# Tuning a nanobody against a bacterial Ig-like domain

The starting design is a 115-residue nanobody directed at an Ig-like domain-containing protein from Gammaproteobacteria.

Target sequence: MNNHATRYGLWVLALSALSQPAQASTWQICRMDVRITEVVKRPYPQLQAQILKITPASATVECPEVGTTLTFTPETTDYQAPLPRRQWPGKGQSVRVDYRYLDGICKGDGNDYACRIKHYPLVDR

Starting nanobody: EVQLVESGGGLVQTGDSLRLSCAASGSPLSYLPAAWFRQAPGKQRELVARVSFSGSLKYADFAKVRFTISRDTAKQTVYLQMSSLRPEDTAVYYCAVNRGGTDYWGQGTQVTVSS

Numbering runs sequentially along each chain, not by an antibody scheme. All structures and binding outcomes here are computational estimates, and none has been measured.

The nanobody sits across a loop and a strand surface. Its CDR3 residues Asn98 and Asp103 hydrogen-bond to target loop residues Ser58 and Thr60, while framework Phe37 and Trp105 rest against target Ala59. Tyr31 in CDR1 and Phe53 in CDR2 cover the strands around target Ile105, and CDR2 Lys58 forms a salt bridge with target Glu65.

Every mutation is in the nanobody. Each variant is built on and compared with the reference, the best design so far.

## 1. p.Ser52Arg

Ser52 in CDR2 only grazes target Glu62. With arginine, predicted affinity is higher, and this variant becomes the reference. Arg52 lies against Glu62 and forms a salt bridge, probably because it has the reach and charge that serine lacks. The pose also shifts, bringing nanobody Phe37, Arg50 and Trp105 onto target Thr60.

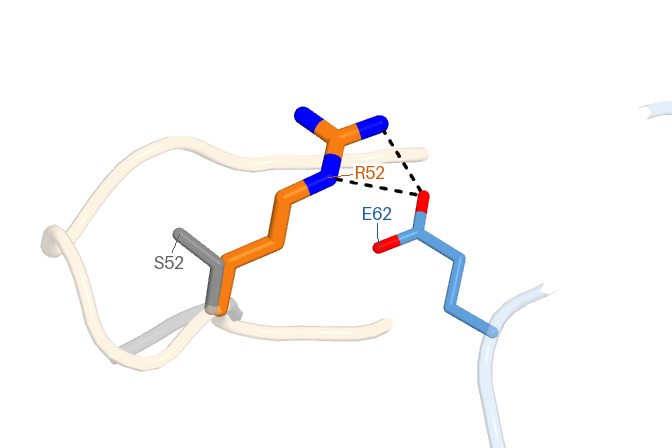
p.Ser52Arg beside target Glu62, with the old binder overlaid on the new pose, the old side chain gray, the new one orange and target residues blue. In every panel, a dashed line is a polar contact in that particular model; the description keeps to bonds found in a majority of the models.

## 2. p.Pro28Val + p.Arg50Asn + p.Phe53Val

Pro28 in CDR1 has no regular partner. In CDR2, Arg50 engages the target's Thr60 backbone and Glu62, while Phe53 covers target Asp103, Gly104, Ile105 and Ala114. The combination is predicted to be severely damaging, and no reliable binding mode emerges. Shortening both CDR2 side chains plausibly removes support, though the individual effects cannot be separated.

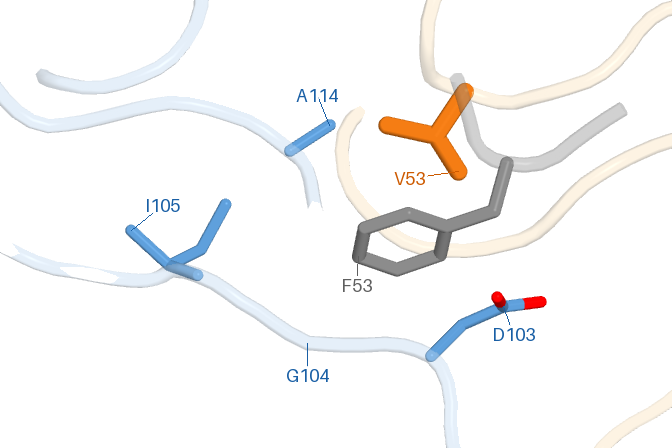
p.Phe53Val overlaid on the reference pose, with target Asp103, Gly104, Ile105 and Ala114.

## 3. p.Pro28Ile

This variant changes only Pro28, which stands clear of the target. Isoleucine is predicted to be tolerated, without an advantage, so the reference stays. Ile28 finds no partner either, suggesting that this position contributes little to the interface.

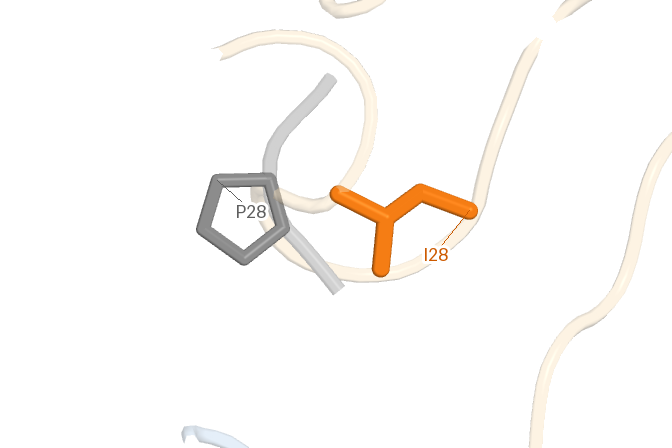
p.Pro28Ile with the old binder overlaid on the new pose and no target residue near enough to draw.

## 4. p.Gly26Phe

Gly26 in CDR1 makes no consistent contact with the target. Predicted affinity is far lower with phenylalanine, and the complex cannot be modelled with confidence. Contacts do not explain this; the loop may need glycine's small size or backbone freedom.

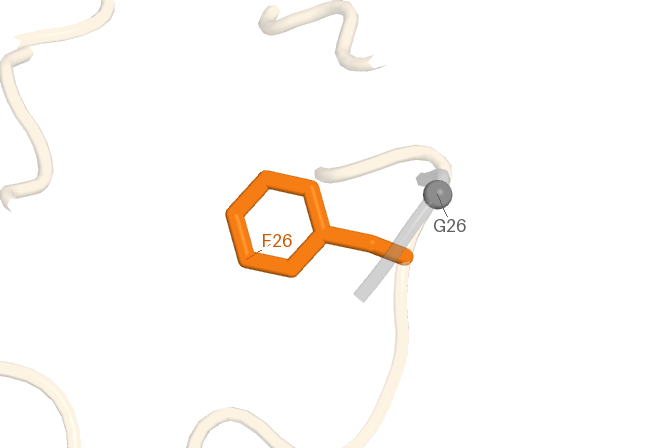
p.Gly26Phe overlaid on the reference pose, with no target residue near enough to draw.

## 5. p.Ser54Gln

Ser54 in CDR2 brushes target Ala114. Glutamine here is predicted to be damaging. The pose shifts, and Gln54 only skims target Ala114 and Arg116, so the longer side chain may disturb the seating without earning a firm interaction.

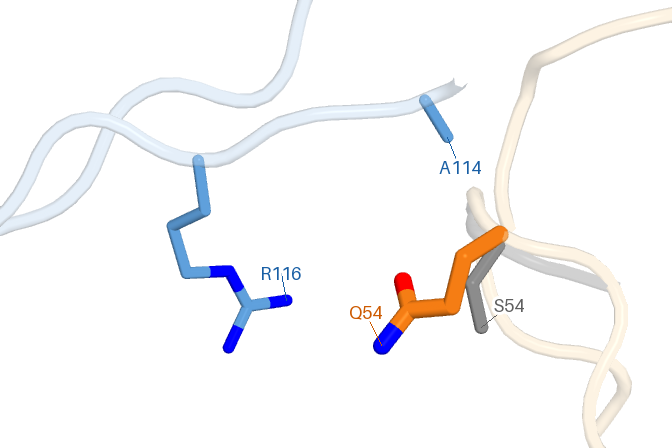
p.Ser54Gln near target Ala114 and Arg116, with the old binder overlaid on the new pose.

## 6. p.Ser30Gly + p.Arg50Lys + p.Arg99Lys

Ser30 in CDR1 and Arg99 in CDR3 lack regular partners, whereas Arg50 contacts the target's Thr60 backbone and Glu62. Predicted affinity is much lower, with no dependable placement of the nanobody. Lysine keeps the charge but lacks arginine's broad hydrogen-bonding group, which could matter at position 50, although the other mutations may contribute.

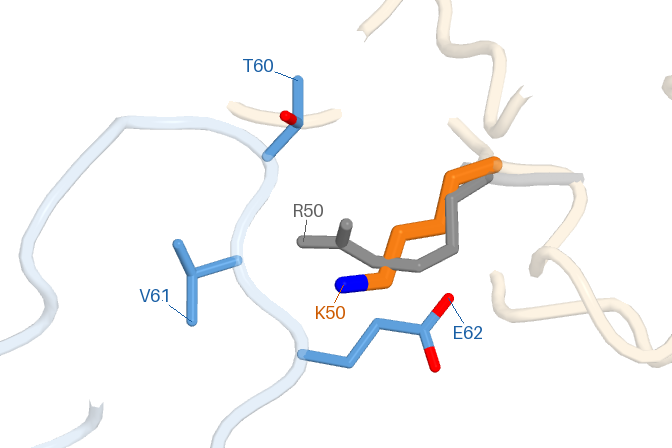
p.Arg50Lys with target Thr60, Val61 and Glu62.

## 7. p.Tyr31Lys + p.Phe53Arg + p.Lys58Asn

Tyr31 rests on target Ile105, Phe53 covers the neighboring strand surface, and Lys58 pairs with target Glu65. Replacing them together is predicted to be highly damaging and leaves the pose uncertain. Losing both aromatic rings along with a charge pair is a likely cause.

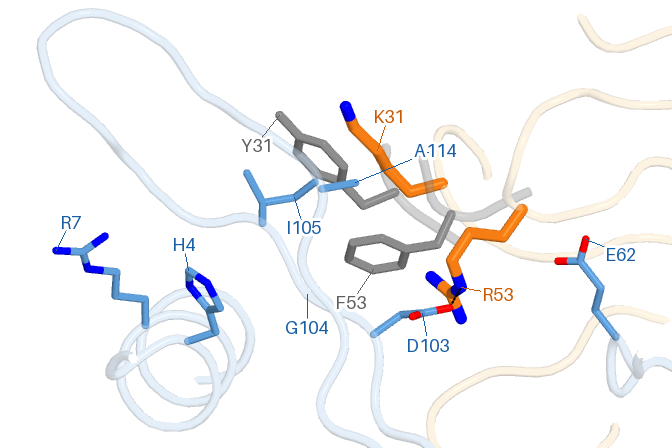
p.Phe53Arg and p.Tyr31Lys with target residues including Glu62, Asp103, Ile105 and Ala114.

## 8. p.Asp103Glu

The nanobody's Asp103 hydrogen-bonds to target Ser58 and Thr60 and to the backbone of Ala59 and Thr60. Glutamate is predicted to be advantageous and joins Arg52 in the new reference. Glu103 keeps those bonds and also nestles against Ser58, so its extra methylene may let the carboxylate fit the loop more comfortably.

Elsewhere, nanobody Arg50 gains a bond to the target's Ala59 backbone, and the Phe53 backbone bonds to target Glu62. Arg52 still touches Glu62 but loses its salt bridge.

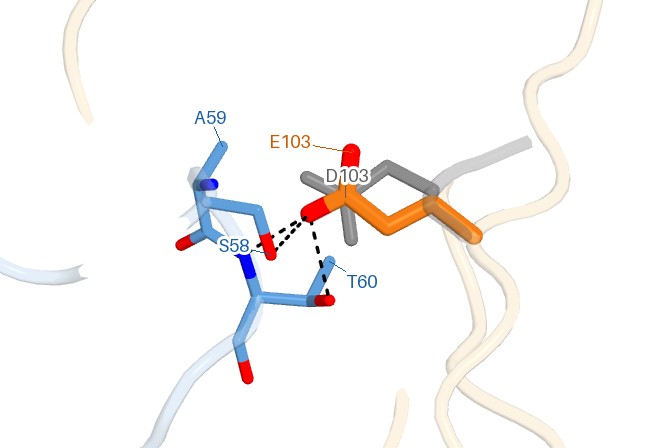
p.Asp103Glu with target Ser58, Ala59 and Thr60.

## 9. p.Pro33Trp + p.Gly101Pro + p.Glu103Arg

Pro33 in CDR1 lightly touches target Glu62 and Asp103, and Gly101 in CDR3 skirts target Thr26 and Gln28. Nanobody Glu103 holds the target's Ser58–Thr60 loop. This variant has far lower predicted affinity and no convincing pose. Arginine cannot accept hydrogen bonds as the carboxylate does, but added bulk at 33 or stiffness at 101 could also be responsible.

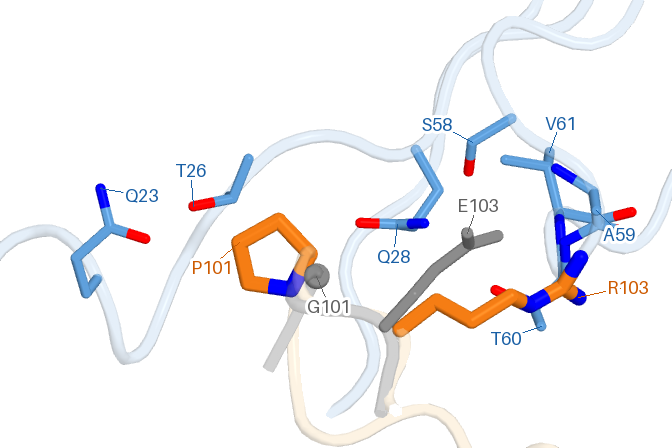
p.Glu103Arg and p.Gly101Pro overlaid on the reference pose, with target residues including Thr26, Gln28, Ser58 and Thr60.

## 10. p.Gly101Tyr

Here Gly101, in glancing contact with target Thr26 and Gln28, is changed alone. Tyrosine is predicted to be very damaging, and the nanobody finds no credible seat. There may be too little room for a ring, or CDR3 may need a backbone conformation that favors glycine.

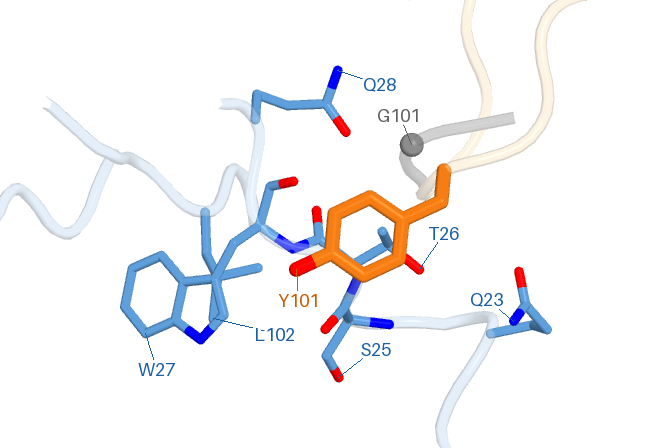
p.Gly101Tyr overlaid on the reference pose, with target residues including Ser25, Thr26, Trp27 and Gln28.

## 11. p.Phe53Thr

In the current reference, Phe53 lies on target Asp103, Ala114 and Cys115, with its backbone bonded to target Glu62. Threonine makes predicted affinity much lower. Thr53 keeps the backbone bond and adds another hydrogen bond to Glu62, while Arg52 pairs with target Glu65. The strand packing disappears, however, and these polar gains apparently cannot replace it.

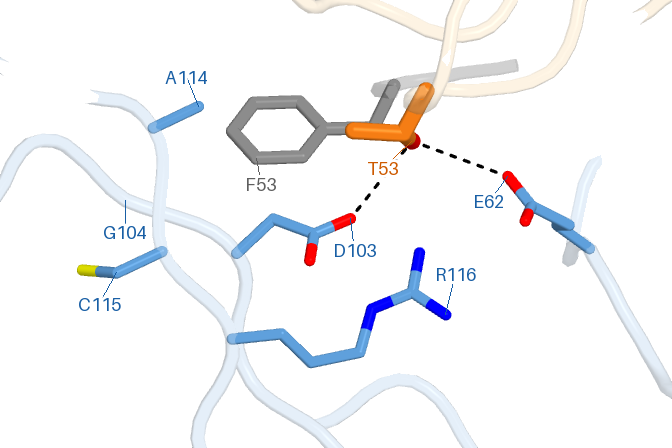
p.Phe53Thr with target residues including Glu62, Asp103, Ala114 and Cys115.

## 12. p.Gly100Pro

Gly100 in CDR3 makes a backbone-to-backbone hydrogen bond with target Thr26. Predicted affinity is essentially unchanged with proline, and the reference stands. Pro100 loses the bond but leans against Thr26. Elsewhere, Arg52 regains its salt bridge to target Glu62 while Tyr31 leaves target Ala114, so gains and losses may cancel.

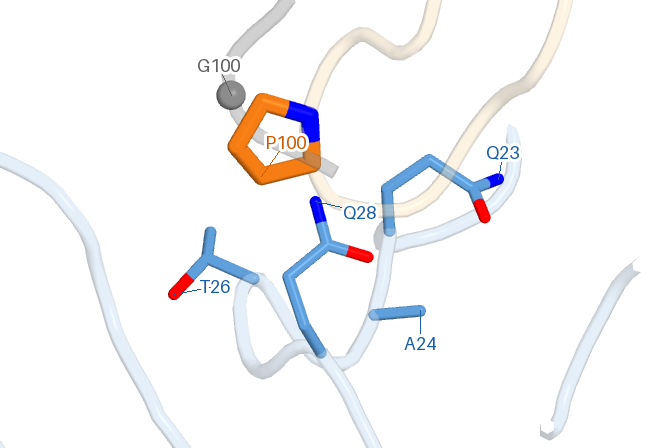
p.Gly100Pro with target Gln23, Ala24, Thr26 and Gln28.

## 13. p.Gly100Ala

This mutation adds a methyl group to the same glycine, the backbone partner of target Thr26. It is predicted to be tolerated, leaving the reference in place. Ala100 preserves the bond and adds no contacts, suggesting room for a side chain that a methyl is too short to exploit.

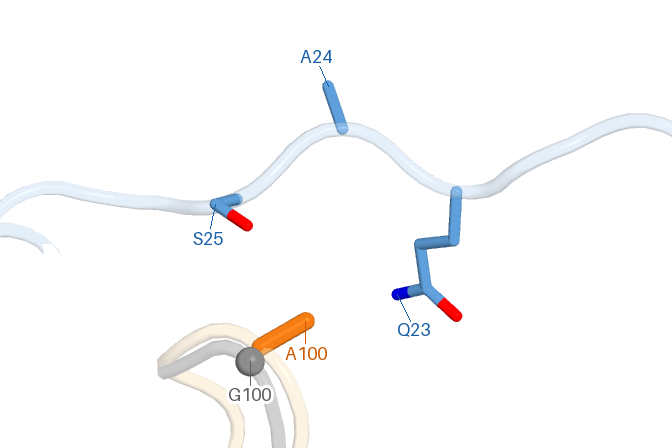
p.Gly100Ala with target Gln23, Ala24 and Ser25.

## 14. p.Phe53Arg

Phe53, seated on target Asp103, Ala114 and Cys115, now becomes arginine with no accompanying mutation. Predicted affinity is lower, though less drastically than with threonine. Arg53 forms a salt bridge with target Asp103 and bonds to the Gly104 backbone, but gives up Ala114 and Cys115. Nanobody Arg50 also loses its bond to target Thr60. Charge pairing seems to compensate only partly for the ring.

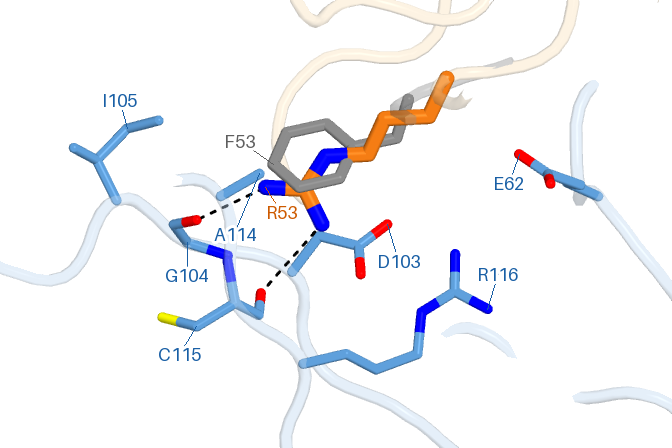
p.Phe53Arg with target residues including Asp103, Gly104, Ala114 and Cys115.

## 15. p.Val51Leu + p.Phe53Leu + p.Lys58Ile

Within CDR2, Val51 grazes target Glu62, Phe53 covers the strand patch, and Lys58 pairs with target Glu65. Together these mutations are predicted to be strongly damaging. Leu51 remains marginal, Leu53 contacts target Ala114 and Arg116 but leaves Asp103 and Cys115, and Ile58 cannot form the salt bridge. Either loss could account for the drop.

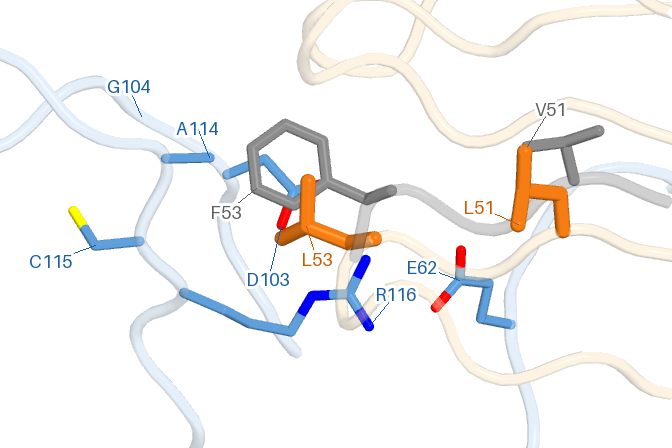
p.Phe53Leu and p.Val51Leu with target residues including Glu62, Asp103, Ala114 and Arg116.

## 16. p.Arg52Tyr

Arg52 lies against target Glu62. With tyrosine in its place, predicted affinity is far lower. Tyr52 still contacts Glu62, but nanobody Arg50 loses its bond to the target's Thr60 backbone. This acidic neighborhood probably prefers a flexible, positive side chain to a neutral ring, even without a persistent salt bridge.

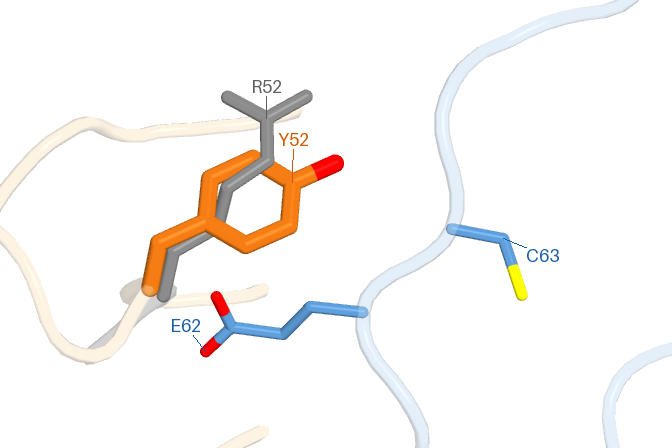
p.Arg52Tyr with target Glu62 and Cys63.

## 17. p.Tyr31Phe + p.Arg52Lys + p.Gly100Phe

Tyr31 rests on target Ile105 and Ala114, Arg52 on Glu62, and Gly100 bonds to the Thr26 backbone. The combination is predicted to be highly advantageous and becomes the reference.

Phe31 keeps its partners and adds target Tyr113, while Lys52 retains the charge and the Glu62 contact. Phe100 preserves the backbone bond and spreads across target Ser25, Asp103, Gly104 and Ile105. Nanobody Phe53 also reaches target Arg116. Broader aromatic coverage is a plausible explanation, but none of these mutations is tested alone.

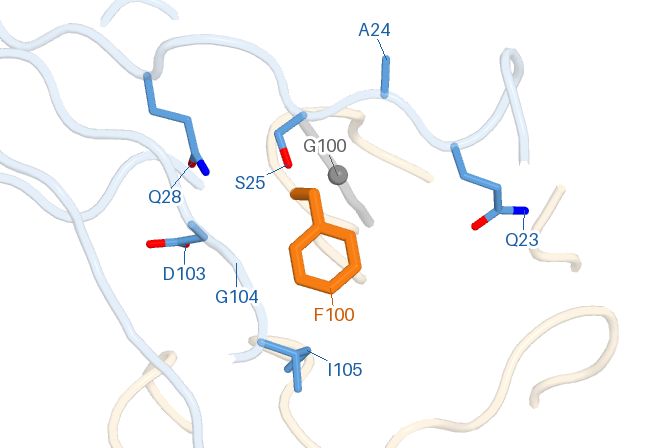
p.Gly100Phe with target residues including Ser25, Asp103, Gly104 and Ile105.

## The resulting design

Variant 17 is the best overall, with a confidently modelled interface and much higher predicted affinity than the start. It carries p.Tyr31Phe + p.Ser52Lys + p.Gly100Phe + p.Asp103Glu.

Final nanobody: EVQLVESGGGLVQTGDSLRLSCAASGSPLSFLPAAWFRQAPGKQRELVARVKFSGSLKYADFAKVRFTISRDTAKQTVYLQMSSLRPEDTAVYYCAVNRFGTEYWGQGTQVTVSS

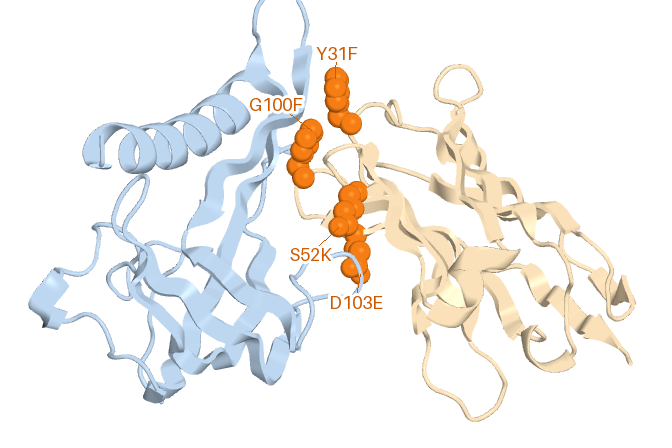
The whole final complex, with the target pale blue, the nanobody pale orange and side chains that differ from the start as orange spheres.

## What this target wants

The predictions favor aromatic cover over the target's Asp103–Ile105 and Tyr113–Arg116 strands. Nanobody Phe53 has the clearest support, while Phe31 and Phe100 are supported only as part of a combination.

At the target's Ser58–Val61 loop, they favor a carboxylate at nanobody position 103, preferably glutamate. Arg50 and Asn98 supply further hydrogen bonds, and Phe37 and Trp105 provide nonpolar packing. Facing target Glu62 and Glu65, the preferred designs carry long, positive side chains: arginine or lysine at 52 and lysine at 58.

The predictions argue against aromatic bulk at nanobody positions 26, 52 and 101, glutamine at 54, and trading the Phe53 ring for polar contacts, even when that trade creates a salt bridge.